Substitutions in a minibinder for a SnoaL-like protein

The target is a SnoaL-like domain-containing protein from Xanthomonas.

Target sequence: MTRPSTLAAAALLVAAAFAGNAGATSKDAASTDTCAEQPVPACNKRIVEAAFAQWQNGGSGIFETLLSPEVVWTIEGSGPSAGTLRGREVLVEAAVRPLSERLASPLRPVQQRIWADGEHVIVQWEGVATLRDGGSYRNRYAWIMRMADGKAVEVNAFLDLPAYDAVLQRGHRQLQRRASP

Starting binder: NPDQRGWLELFTRLYKVVKRIRELEAGPNAQDPATQREIERLEGEAIRLALQIKAIVGDNPSVMERVERVLQ

Predicted complex (target, then binder):
């Protein structure tokens, strides 16, 4: 018999991701068809604008909406969180979930500017959240995304990594759950 | 130190190894001796990858929390 808790955790992650995408399925294939009558940069820009607007308005599943499952995500800079993550699931587990588990309010964009050139979209944005310990998290990001078929397939992400890492450090002990004997 | 950058590639491999273990455990041949031997080999690889990550980032508890979560 398998280890039920490990398998249950994996099933929950998959189900949540699919639930987030249910409302954006083939009906939104019109975004691809609509874009066929527009220059590629304008179409890609509109796709990213819509994704960020949904996120700003409380939506979940921004990574499912925006990213190819096979995305190559590079976190630029130095320190323990810098490096390349291959695959959307790996990105979520290594970089997204550790932050989101420390938040009392979800991270949301409060300002964004979006540019497109060729097949690339650049999003410069500021995000804010409240921490479970009562503090706050604020960061400024730039995501340089190469788009293919309406999804980001490569991303170079810039952010204040020390600020991100500080959040992960300050909440570590609180998230260990008292698995005491 | 700047060498901490390499752990994310090891983490990617670790995640995929553990995912493969879970697929084999959930599959129709989970009880076959050959499948059990492959699971054991993959478990050994997962442990070795986790130790390699620890060697790089051993004083960063949040990284090891992420590794531990994958293994659970």
């Amino acid at each position: 018999m398998t280890r039920p808790s490990t398998l249950a955790a994996a099933a929950l992650l998959v189900a949540a991701a699919f639930a987030g995408n249910a409302g954006a399925t083939s009906k939104d294939a019109a975004s691809t068809d609509t874009c066929a009558e527009q220059p590629v940069p304008a179409c890609n820009k509109r796709i990213v604008e819509a994704a960020f607007a949904q996120w700003q308005n409380g939506g979940s599943g921004i990574f499912e909406t925006l990213l190819s499952p096979e995305v190559v995500w590079t976190i630029e800079g130095s320190g323990p969180s810098a490096g390349t993550l291959r695959g959307r699931e790996v990105l979520v587990e290594a970089a997204v979930r550790p932050l989101s588990e420390r938040l009392a309010s979800p991270l949301r964009p409060v300002q964004q500017r979006i540019w497109a050139d060729g097949e690339h979209v650049i999003v410069q944005w500021e995000g804010v959240a409240t921490l479970r310990d009562g503090g706050s998290y604020r960061n400024r990001y730039a995501w340089i995304m190469r788009m293919a078929d309406g999804k980001a397939v490569e991303v170079n992400a810039f952010l204040d990594l020390p600020a991100y890492d500080a959040v992960l450090q300050r909440g570590h002990r609180q998230l260990q759950r008292r698995a005491s004997p | 130190n700047p060498d901490q950058r390499g752990w994310l590639e090891l983490f990617t491999r670790l995640y995929k190894v553990v995912k493969r273990i879970r697929e084999l455990e959930a599959g129709p041949n989970a009880q076959d001796p050959a499948t059990q031997r492959e699971i054991e080999r993959l478990e050994g690889e997962a442990i070795r990858l986790a130790l390699q990550i620890k060697a790089i980032v051993g004083d960063n508890p949040s990284v090891m929390e992420r590794v531990e979560r994958v293994l659970q």

Every structure and outcome here is a computer prediction, with nothing measured in a lab.

Do E25Y in the binder's first helix and Q31F in a loop leave binding intact?

Result: Yes, predicted binding is essentially untouched. Neither original residue has a steady partner. Tyr25 now meets target Ala8, and a few contacts appear elsewhere, but Phe31 finds none. The starting design remains the current lead.

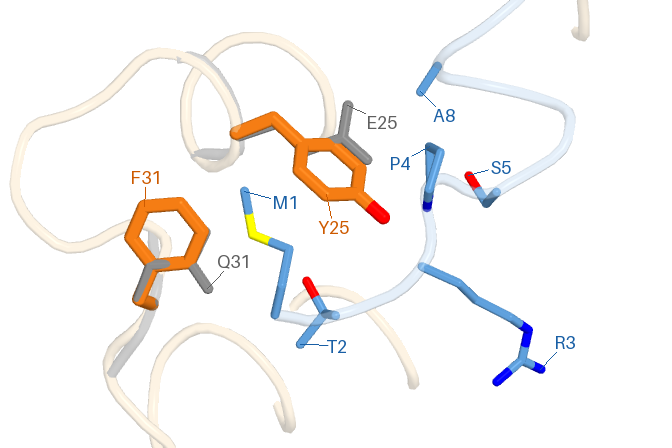
E25Y and Q31F with target residues including Ala8; old side chains are gray, new ones orange and target residues blue. The close-ups each come from a single predicted structure, whose polar contacts are dashed; a bond that most other predictions lack is treated as absent in the text.

Briefly, what does the loop substitution N60Q do to binding?

Result: It has no predicted effect. Asn60 grazes target Pro80 and Gln169, while the longer glutamine rests against Pro80. It is not kept.

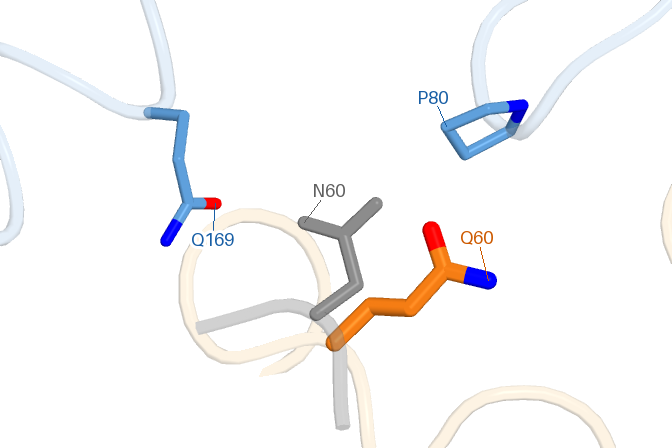
N60Q with target Pro80 and Gln169.

How does K19N, in the first helix, alter the interaction?

Result: The predicted interaction is diminished. Lys19 forms a salt bridge with target Glu89, which a short, neutral asparagine cannot replace. That probably explains the loss, though the variant cannot be placed reliably on the target.

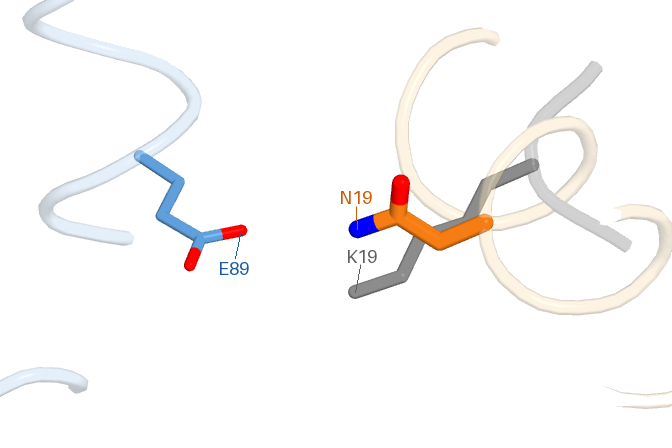
K19N with target Glu89.

Does the Q4M variant hold the target more tightly?

Result: Seemingly not; its modelled grip stays similar. Glutamine and methionine both lie against target Pro80 from this loop position, and Gln4 stays.

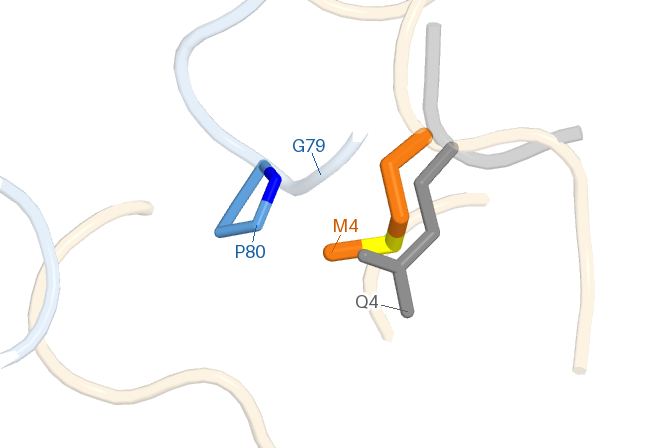
Q4M with target Gly79 and Pro80.

Is binding stronger or weaker with R69E, in the third helix?

Result: Weaker, by prediction. Arg69 pairs with target Glu101, so reversing its charge likely turns attraction into repulsion. The variant's position on the target is uncertain.

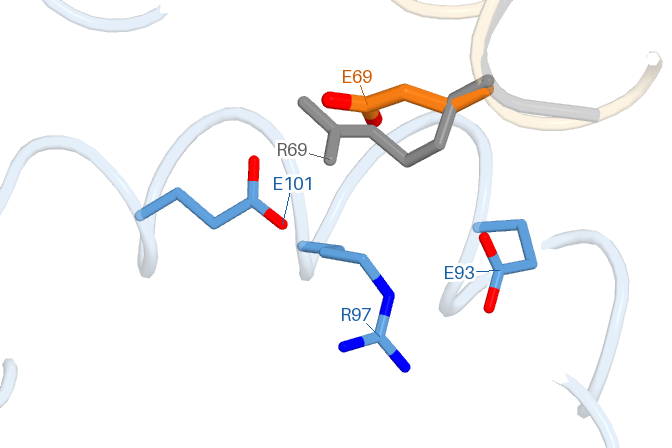
R69E with target Glu93, Arg97 and Glu101.

Does the first-helix variant L8F retain less affinity than the current lead?

Result: No, it is predicted to hold more. Leu8 touches target Gly83 and Leu85, whereas Phe8 covers the whole stretch from Ser81 to Leu85. A broad, flat ring plausibly suits this run of loop and strand, where small side chains leave the backbone accessible. L8F is carried forward.

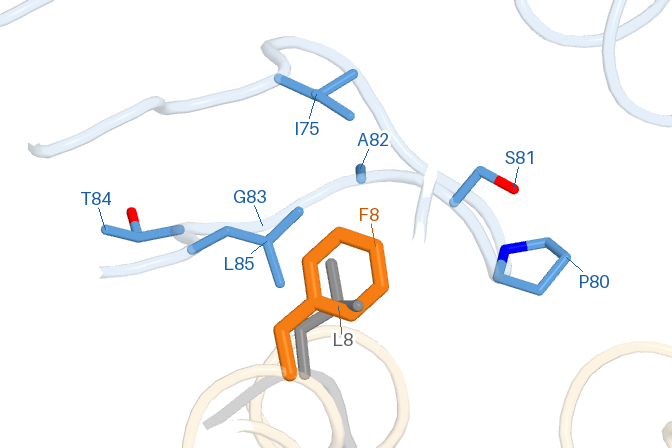
L8F with target Ile75 and Pro80 through Leu85.

Do F8L and T12E, both in the first helix, leave binding intact?

Result: No, they impair predicted binding. Leu8 falls back to target Gly83 and Leu85. Glu12 keeps threonine's contact with target Val90 and adds a salt bridge and backbone hydrogen bond with target Arg86. Losing the ring may outweigh these additions, but T12E is not tested alone.

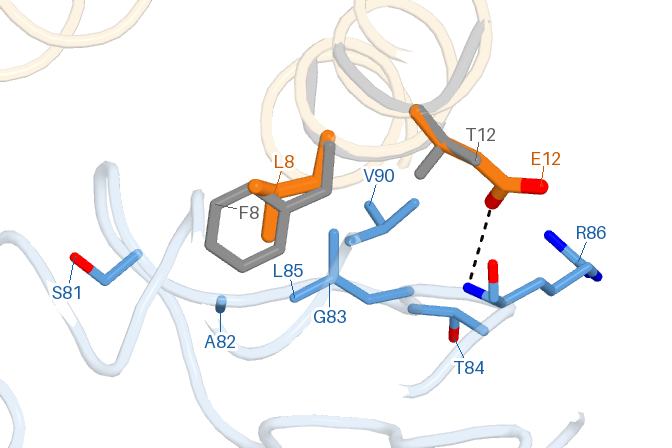
F8L and T12E with target Ser81 through Arg86, and Val90.

In brief, how does E65Q in the third helix affect binding?

Result: No effect is predicted. Glu65 forms a salt bridge with target Arg102 but sits near the negative target Glu101. Neutral Gln65 hydrogen-bonds to Arg102, so lost attraction and relieved repulsion may cancel. Glu65 stays.

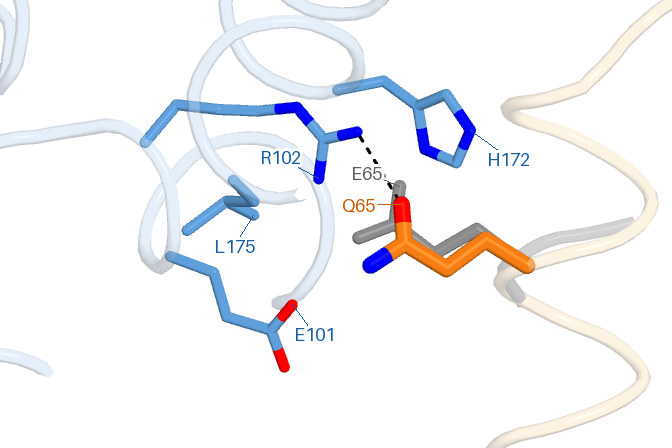
E65Q with target Glu101, Arg102 and His172.

How do Q4P in the opening loop and Y15F in the first helix alter the interaction?

Result: They leave the computed interaction about the same. Pro4 settles against target Gly79, which Gln4 only brushes. Phe15 loses tyrosine's hydrogen bond to target Glu89 yet still lies against Glu89, Val90 and Glu93, suggesting that the ring matters more than the hydroxyl. Neither substitution is kept.

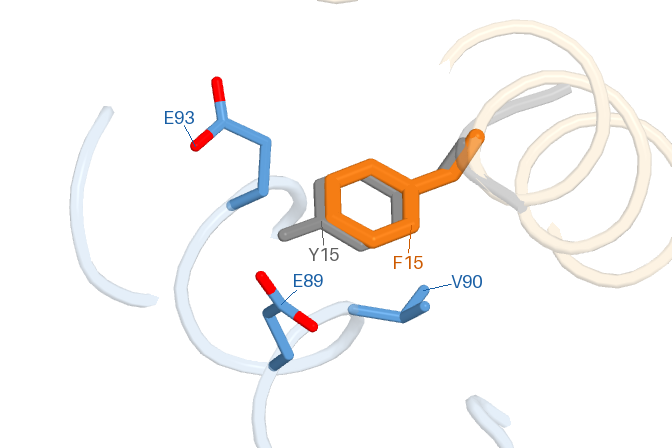
Y15F with target Glu89, Val90 and Glu93.

Does W7Q, in the first helix, tighten the binder's hold?

Result: Seemingly not; its predicted grip loosens greatly. Trp7 hydrogen-bonds to the backbone of target Pro80, which Gln7 hardly reaches. The binder shifts: its Phe11 loses target Glu93, and its Arg66 leaves target Pro98 and gains a hydrogen bond to Ser81. The rigid indole may hold its donor in place as flexible glutamine cannot.

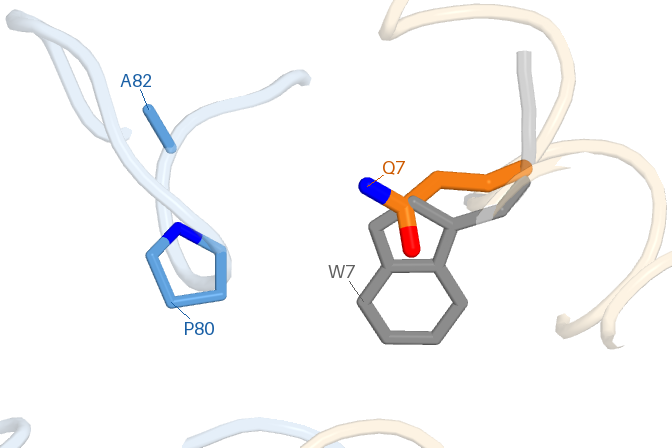
W7Q with target Pro80 and Ala82.

Which word fits binding with N60M and P61S, where a loop enters the third helix: stronger or weaker?

Result: Far weaker, in the prediction. In the current lead, Asn60 skims target Pro80 and Pro61 leans on target His172. No dependable arrangement emerges for the variant. Losing proline's contact and rigidity could be responsible, but the two substitutions cannot be separated.

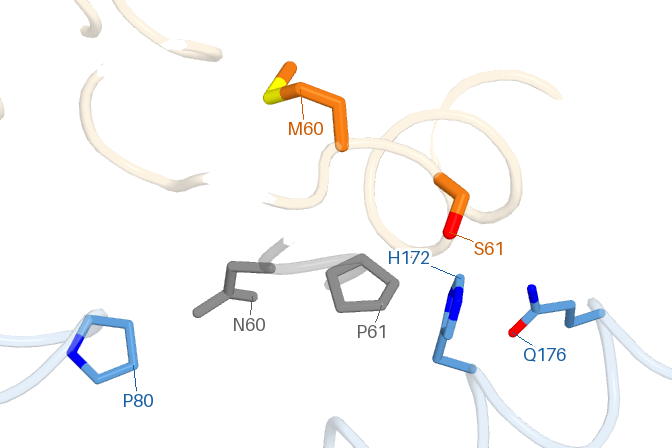
N60M and P61S with target Pro80, His172 and Gln176.

Does the F8V variant retain less affinity than the current lead?

Result: Yes, it is predicted to retain far less. Its placement is too uncertain to read contacts from. Short, branched valine probably cannot span target Ser81 to Leu85, which fits leucine's partial coverage and phenylalanine's fuller reach.

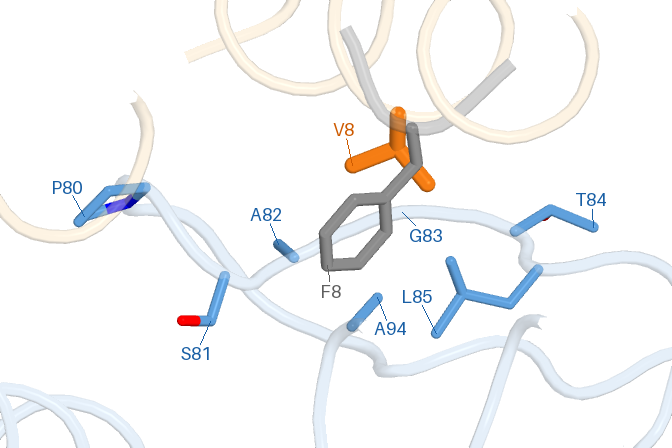
F8V with target Pro80 through Leu85, and Ala94.

Do R66V in the third helix and Q72E at the binder's end leave binding intact?

Result: Yes, and they improve predicted binding. Val66 keeps arginine's contact with target Pro98 but gives up the packing and backbone hydrogen bond at Ala94. Glu72 just grazes target Leu7, where Gln72 has no steady partner, and binder Phe8 gains target Ile75. These contacts do not clearly explain the gain. Both substitutions are carried forward.

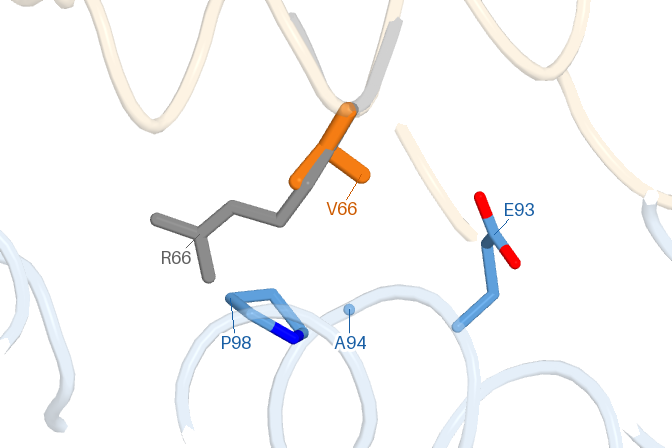
R66V with target Glu93, Ala94 and Pro98.

Briefly, what do I21V in the first helix and V66R do to binding?

Result: They are predicted to impair it. Arg66 recovers its hold on target Ala94, but the binder shifts. Position 21 has no steady target contact with either side chain, so any effect of the smaller valine is presumably indirect. The current lead stands.

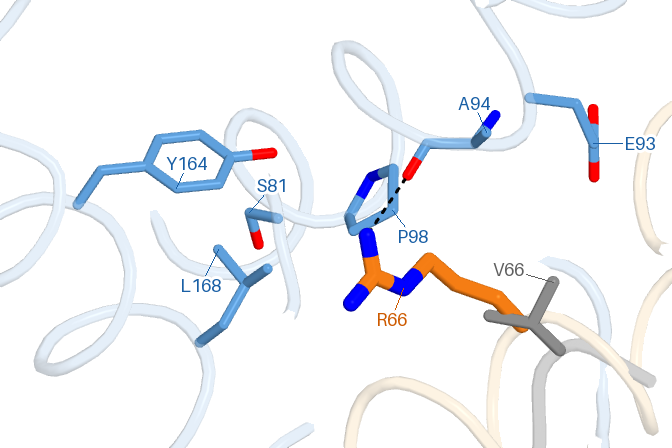
V66R with target residues including Ala94, Pro98 and Tyr164.

How does L10P in the first helix, together with V66R, alter the interaction?

Result: The predicted interaction is enhanced, and both are kept. Arg66 again hydrogen-bonds to the backbone of target Ala94, while binder Arg5 gains a contact with target Ala82. Neither Leu10 nor Pro10 steadily touches the target. Proline usually disturbs helices, but near the start of this one it might adjust the preceding loop. Since V66R appears in both a losing and a winning pair, its partner substitution seems to matter.

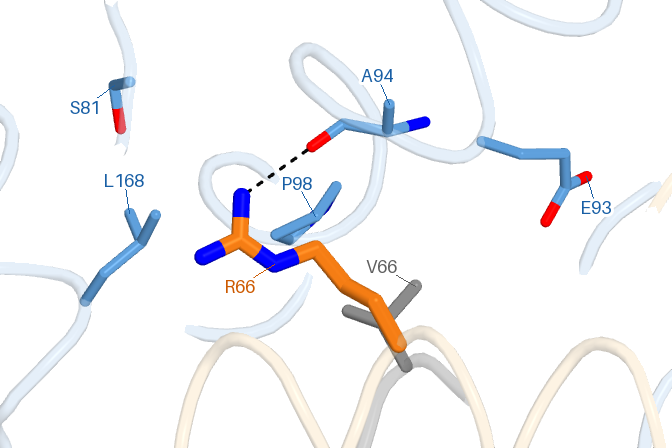
V66R with target residues including Ser81, Ala94 and Pro98.

This variant is the best overall, with predicted binding far better than the starting design's. It carries L8F, L10P and Q72E, with Arg66 restored.

Final binder: NPDQRGWFEPFTRLYKVVKRIRELEAGPNAQDPATQREIERLEGEAIRLALQIKAIVGDNPSVMERVERVLE

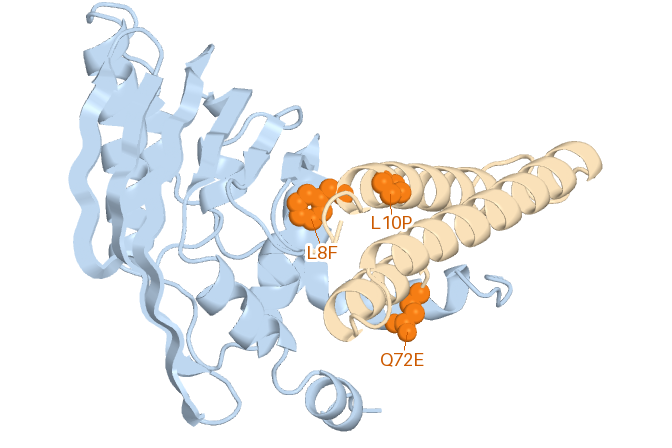
The final complex, with the target pale blue, the binder pale orange and side chains that differ from the start as orange spheres.

The predictions favor an aromatic face on the binder's first helix: Trp7 donating a hydrogen bond to the backbone of target Pro80, Phe8 spread over target Ile75 and Ser81 to Leu85, and rings at positions 11 and 15 against the target helix around Val90 and Glu93. They also favor positive side chains at binder positions 19 and 69, opposite target Glu89 and Glu101. The best design keeps Pro61 against target His172 and Arg66 against target Ala94 and Pro98, though neither is tested alone.

Binder positions 4 and 65 appear tolerant of the substitutions tried. The predictions argue against shrinking position 8, trading Trp7 for glutamine, neutralizing Lys19, reversing the charge of Arg69, or combining N60M with P61S.